# Mutants of a minibinder against ATP synthase subunit delta

The target was ATP synthase subunit delta from Gammaproteobacteria.

Target sequence: MNKLLEVYSKGLYDSLRNESITSVVEHFQHISNDASVGELTDLFKNKTVQKEEKLKAAIALVDGDSDLEAFMKTLGNNGRLDLLPAIFSFFVDYASRRQNNVPVKVTVNEEPNEEIKNKVSLFVTQKMGHKTPIKYEINKAMLGGVVLKYKDNEIDLSVDNKLDGLNSVLTN

Starting binder sequence: MDEELIEMLEELYKEKDPEEFEKKFVEYSEKFPDDEDIQRLFISFMEEWESADPEEREELKEMAQVYLESLINRYEPKEEEKKQ

This is the structural model for those sequences.
Amino acid sequence: MNKLLEVYSKGLYDSLRNESITSVVEHFQHISNDASVGELTDLFKNKTVQKEEKLKAAIALVDGDSDLEAFMKTLGNNGRLDLLPAIFSFFVDYASRRQNNVPVKVTVNEEPNEEIKNKVSLFVTQKMGHKTPIKYEINKAMLGGVVLKYKDNEIDLSVDNKLDGLNSVLTN
Amino acid sequence: MDEELIEMLEELYKEKDPEEFEKKFVEYSEKFPDDEDIQRLFISFMEEWESADPEEREELKEMAQVYLESLINRYEPKEEEKKQ
């Protein structure tokens, strides 16, 4: 059972645009926390309810989102709409795990020793608010320091950048 | 060319047999080597396919179908989808 929940969650996550993931998670969280979730579960697990009625209800829950409507159609075509109530909460957890498994890329000029790794790990955990994987990359052209990248954000603590910043202050 | 791509994706999406699905997916992915979405899906699918048992192959097909429906939806002209 959890395998199918993971299968559909992976398919959905990979099909969504990155900027849409947060809103979908919030939408699914809201549905799964709503007082009517028991009634939704009864509807989708009831074998006497026609497939077309289940699909109409599923689409109504996500009206206006073509990716989520496509997801509901695929669940319907494969006879998996009975999984939908569990998918709402499972996907929230799945997406959280996917987001937390995106590593912080740390660029250094030489292989980091354990002391440097510990300091970077503490800094990343403090910045992120939770333990986050780290991937080291070596750029021997750097003078020193570290550059950290996470998704679209960058923290440049390289010696090269600090020298450029000092020059800017002195010349401007 | 968009019509040919959409027809091929719809044919792939409707395939119920995981073995035939894989054969068609290989053929179609080779016809559109520059489509990043199709290639990304194909790579993800094939990484697990060779070691998968029959139940796992059905699950891989279902995972791919979620993505394919999204692609078809994005590629399809609106007038063709619901003209009534």

All structures and outcomes here came from computed models and their interface scores, not from measurements.

1. The first mutant, Y13N with E48D, was predicted to improve binding over the starting design. In binder helix 1, Y13 had hydrogen-bonded to target T74 and N77. The shorter asparagine kept neither bond, but binder K16 gained one to the backbone of target N77. Position 48 in helix 3 had no lasting contact in either form, so the contacts did not readily explain the gain. This mutant became the reference, the design on which further changes were built and judged.

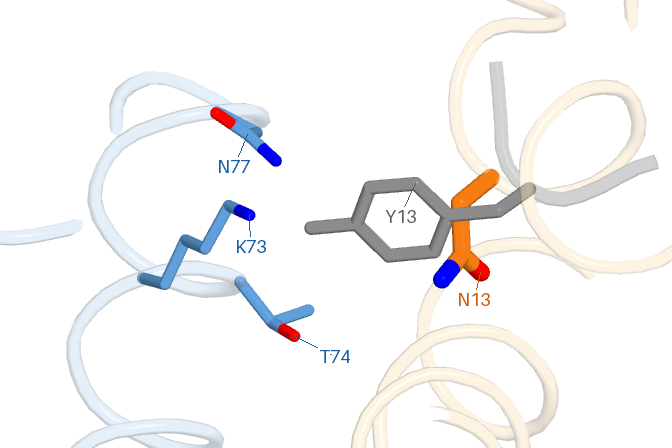
Y13N near target K73, T74 and N77, with the old side chain gray, the new one orange and target residues blue. Throughout, dashed lines are the polar contacts of just the one model drawn; the text follows the consensus of the predictions, so the two can differ.

2. Together, K16G, E59D and Q65M were predicted to diminish binding sharply. The binder's loop residue K16 had bonded to target N77, while in helix 4, E59 had rested against target K3 and V7 and Q65 had hydrogen-bonded to target N78. The mutant could not be placed reliably, and no single change could be blamed.

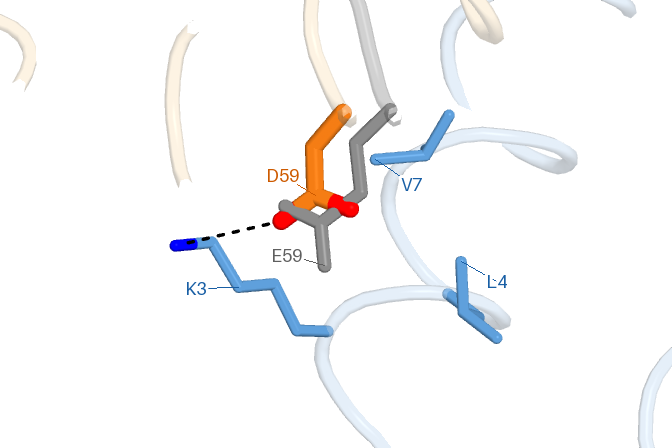
E59D beside target K3, L4 and V7.

3. The mutant carrying Y67H and E69L, both in helix 4, was far inferior by the score. Tyrosine had lain against target D14 and S15, whereas histidine reached only S15. Leucine kept the glutamate's contacts with target A70 and K73 and added T74, but could not form its salt bridge to K73. Either loss may have contributed.

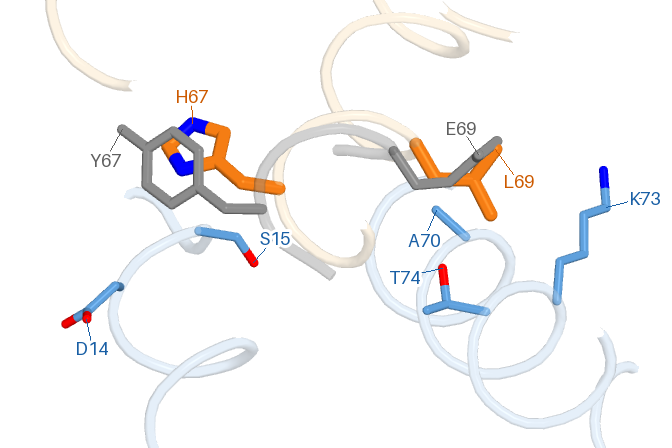
E69L and Y67H with target D14, S15, A70, K73 and T74.

4. V66S, S70D and R74K were predicted to impair binding severely. Binder V66 had nestled among target Y8, G11, F71 and T74, binder S70 had grazed target D67, and binder R74 had hydrogen-bonded to the backbone of target S15. No dependable model of the complex emerged. A polar serine in a largely nonpolar pocket and a carboxylate beside target D67 were both plausible liabilities.

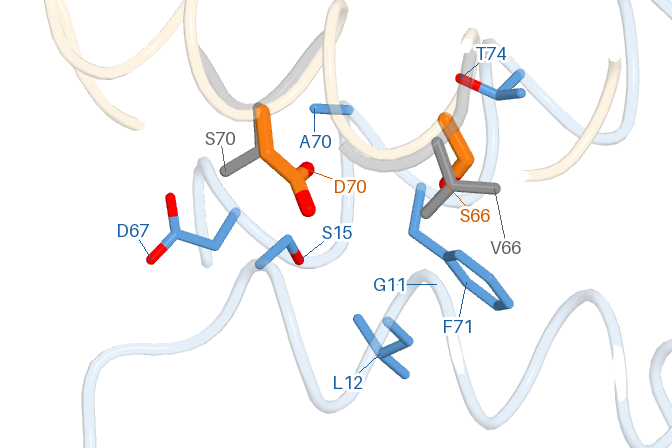
V66S and S70D overlaid on the reference pose, near target G11, D67, F71 and T74.

5. Combining N13Y, Y67H and P77A was predicted to boost binding, and the mutant became the reference. The restored tyrosine leaned on target T74 and again hydrogen-bonded to T74 and N77, while the bond from binder K16 disappeared. Histidine this time retained contact with both target D14 and S15, and binder position 77 remained outside the interface. The tyrosine's bonds may have helped, although the first mutant had improved while losing them.

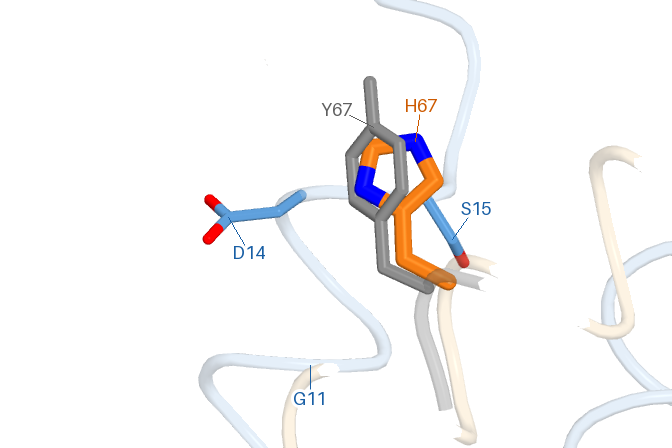
Y67H beside target G11, D14 and S15.

6. With E59G, E62F and V66I, predicted binding was greatly diminished. Glycine gave up the salt bridge from binder E59 to target K3. Binder E62 had formed a hydrogen bond to target Y8 and a salt bridge to R80; phenylalanine could form neither and settled against target Y8, F71, T74 and L75. Isoleucine lost the valine's contacts with target Y8, G11 and L12 and picked up S15. The binder shifted, and its R74 released target S15 and D67. New bonds from binder Y13 apparently did not compensate.

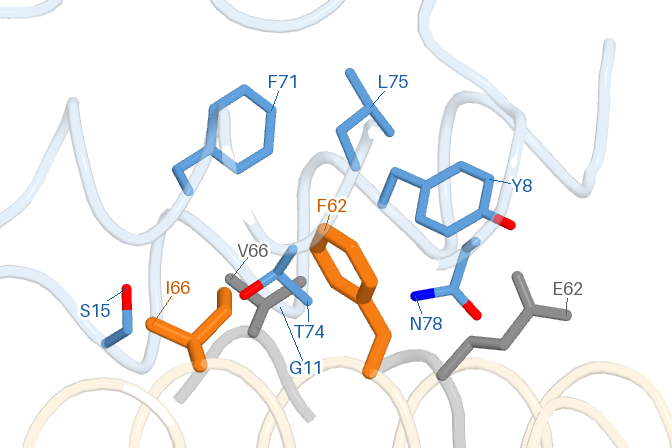
E62F and V66I among target Y8, G11, S15, F71, T74 and L75.

7. The mutant bearing Y13R, Q65L and E69M was markedly inferior by the score. Its changes replaced the side chains that had hydrogen-bonded to target T74, N77 and N78 and paired with target K73. Losing so much polar recognition along one target helix may explain why its position on the target was uncertain.

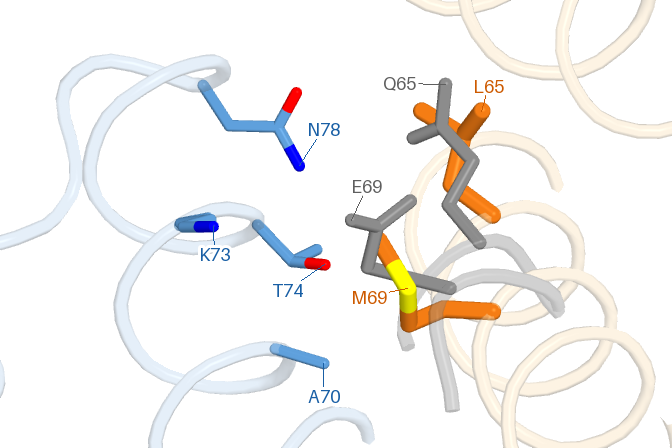
E69M and Q65L with target A70, K73, T74 and N78.

8. E59N, E62Q and R74M were predicted to impair binding greatly. Glutamine preserved the hydrogen bond to target Y8 and asparagine still met target V7, but the salt bridges to target R80 and K3 were gone. Methionine made no lasting contact, forfeiting the arginine's links to target S15 and D67. Charge pairing therefore seemed important, though the individual pairs were not tested separately.

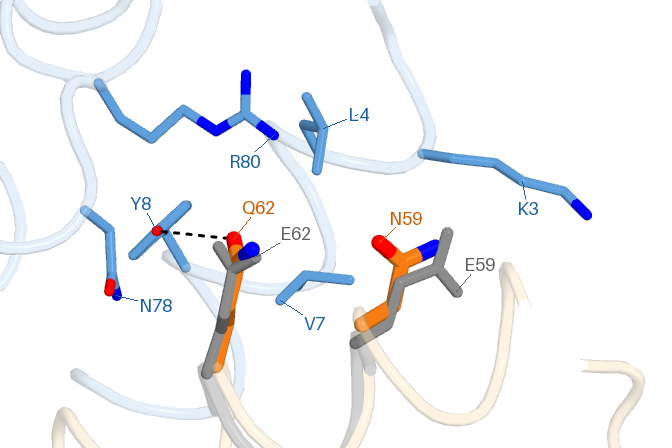
E62Q and E59N near target K3, V7, Y8, N78 and R80.

9. The combination of S44A, M63F and Q65G was far inferior by the score. Binder S44, in helix 3, had only brushed target K10, against which binder M63 had rested. Glycine removed the amide that bonded to target N78 and may also have loosened helix 4, while phenylalanine may have crowded the interface. Without a trustworthy bound model, these remained conjectures.

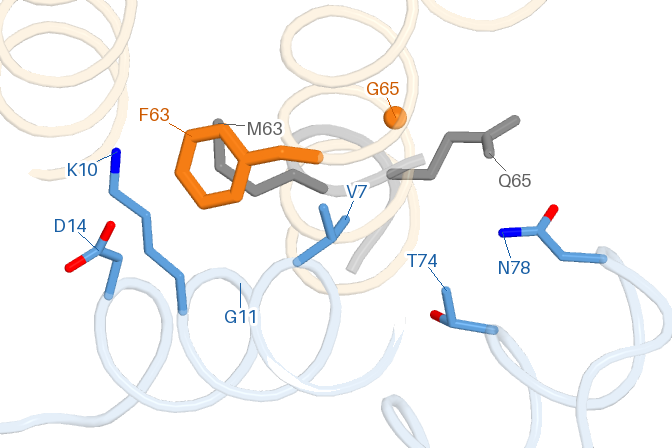
M63F and Q65G with target V7, K10, G11, T74 and N78.

10. Y13N, E56Y and E62R were predicted to diminish binding steeply, and no convincing bound arrangement was found. Binder E56 had merely skimmed target K3, and Y13N had been tolerated in the first mutant. Suspicion thus fell on E62R, which replaced the acidic partner of target R80 with a like charge.

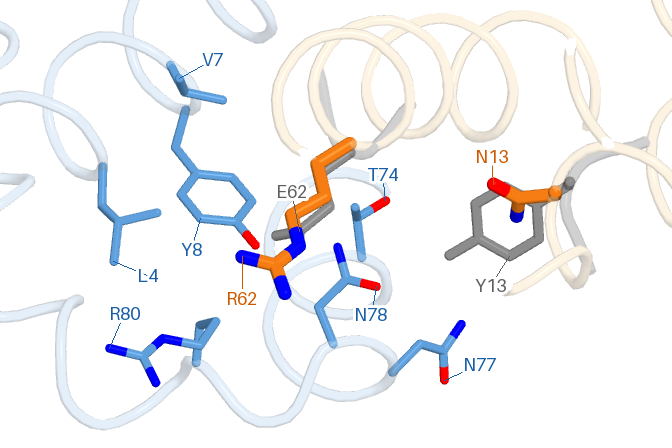
E62R and Y13N near target Y8, T74, N77, N78 and R80.

11. The pair E59M and H67T left predicted binding essentially unchanged, and the reference was kept. Methionine lost the salt bridge to target K3 but lay along K3, L4 and V7. Threonine gave up target D14, stayed against S15 and hydrogen-bonded to the backbone of G11. Binder S44 also gained a hydrogen bond to target K10. Gains and losses appeared to balance.

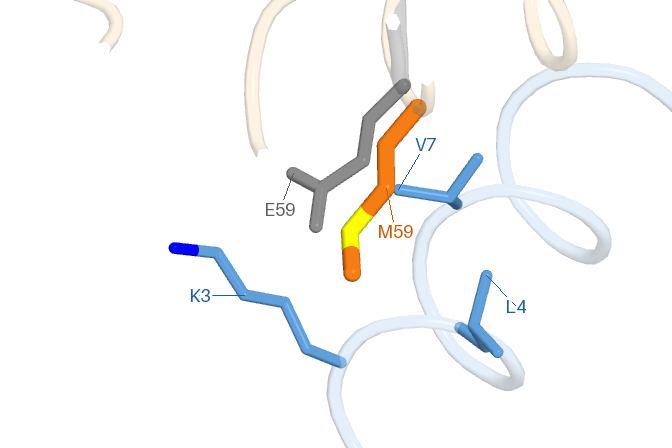
E59M beside target K3, L4 and V7.

12. H67I with N73T was inferior by the score. Isoleucine kept the histidine's contacts with target D14 and S15 and added G11, while binder position 73 stayed in only glancing contact with target S66 and A70. The contacts gave no clear cause, though a wholly nonpolar, branched side chain may have suited the polar D14 and S15 poorly.

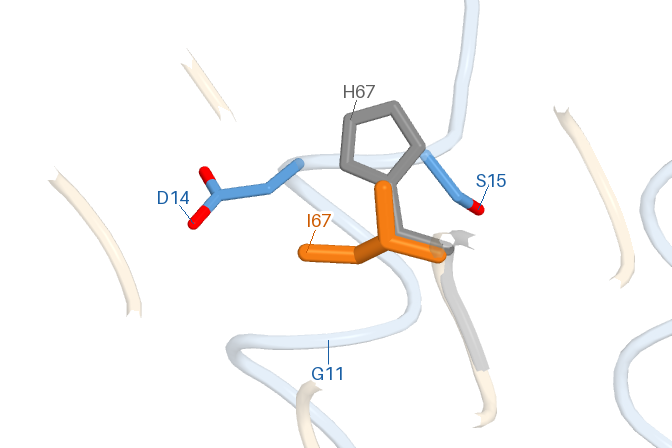
H67I with target G11, D14 and S15.

13. Pairing E59M with Q65Y was predicted to impair binding severely, leaving no reliable placement. Since E59M had been tolerated in mutant 11, Q65Y was the likelier cause. A bulky ring probably could not reproduce the glutamine's hydrogen bond to target N78.

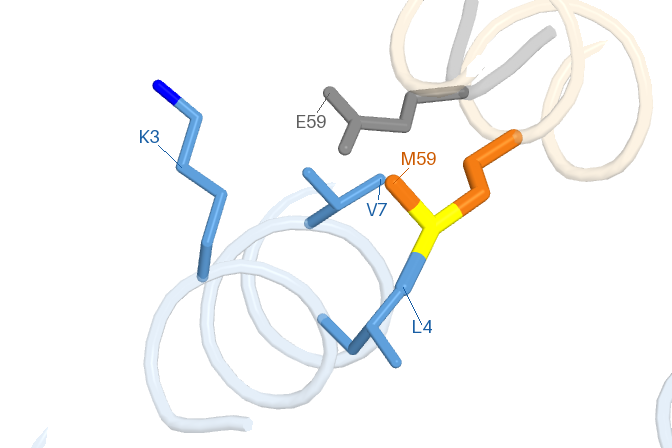
E59M near target K3, L4 and V7.

14. The mutant with E59R, V66A and N73Q was greatly inferior by the score, and its binding mode was unresolved. Arginine would have brought a positive charge near target K3, and alanine would have underfilled the valine's pocket of target Y8, G11, L12, F71 and T74. Binder N73 had been peripheral, making its replacement a weaker suspect.

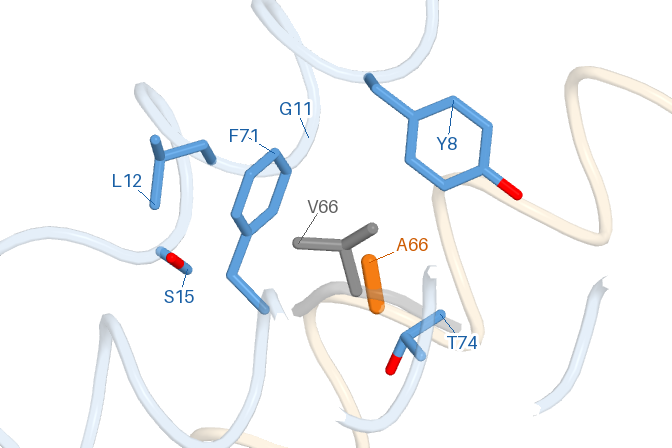
V66A overlaid on the reference pose, among target Y8, G11, L12, S15, F71 and T74.

15. E59M, M63G and E69L together were predicted to boost binding, and all were retained. Methionine again spread across target K3, L4 and V7. Glycine relinquished target K10 and only grazed V7 and G11, while binder S44 gained a hydrogen bond to that lysine. Leucine rested on target A70 and K73. Nonpolar contact may have offset the lost salt bridges to target K3 and K73, but no change could be credited alone. H67 and L69 had fared badly together in mutant 3, so their effect seemed to depend on the surrounding sequence.

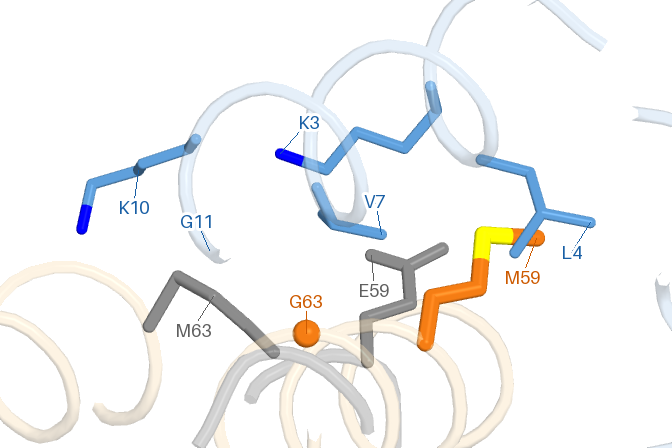
E59M and M63G with target K3, L4, V7, K10 and G11.

Mutant 15 was the best design overall, far superior to the start by the score and with a confidently predicted interface. It carried E48D, E59M, M63G, Y67H, E69L and P77A, with Y13 restored.

Final binder sequence: MDEELIEMLEELYKEKDPEEFEKKFVEYSEKFPDDEDIQRLFISFMEDWESADPEEREMLKEGAQVHLLSLINRYEAKEEEKKQ

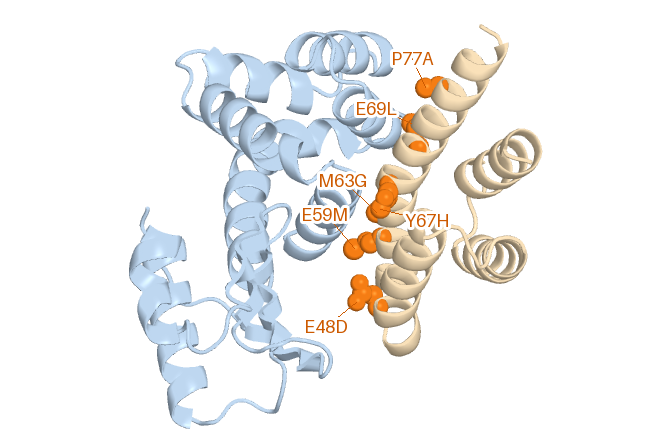
The final complex, with the target pale blue, the binder pale orange and side chains that differ from the start as orange spheres.

The predictions favored a binder whose helix 4 set a compact hydrophobic side chain, V66, into the pocket of target Y8, G11, L12, F71 and T74, with matched polar groups around it. These were an acid at 62 for target Y8 and R80, glutamine at 65 for target N78, serine at 70 for target D67, and arginine at 74 for target D67 and the S15 backbone. From other helices, the hydroxyls of binder Y13 and S44 could reach target T74 and N77, and K10, respectively. In the right combination, the binder accommodated methionine at 59, glycine at 63, histidine at 67 and leucine at 69. The predictions disfavored mutants that resized V66, replaced Q65, removed or reversed the charge of E62, or gave up R74, although each of these changes was tested only alongside others.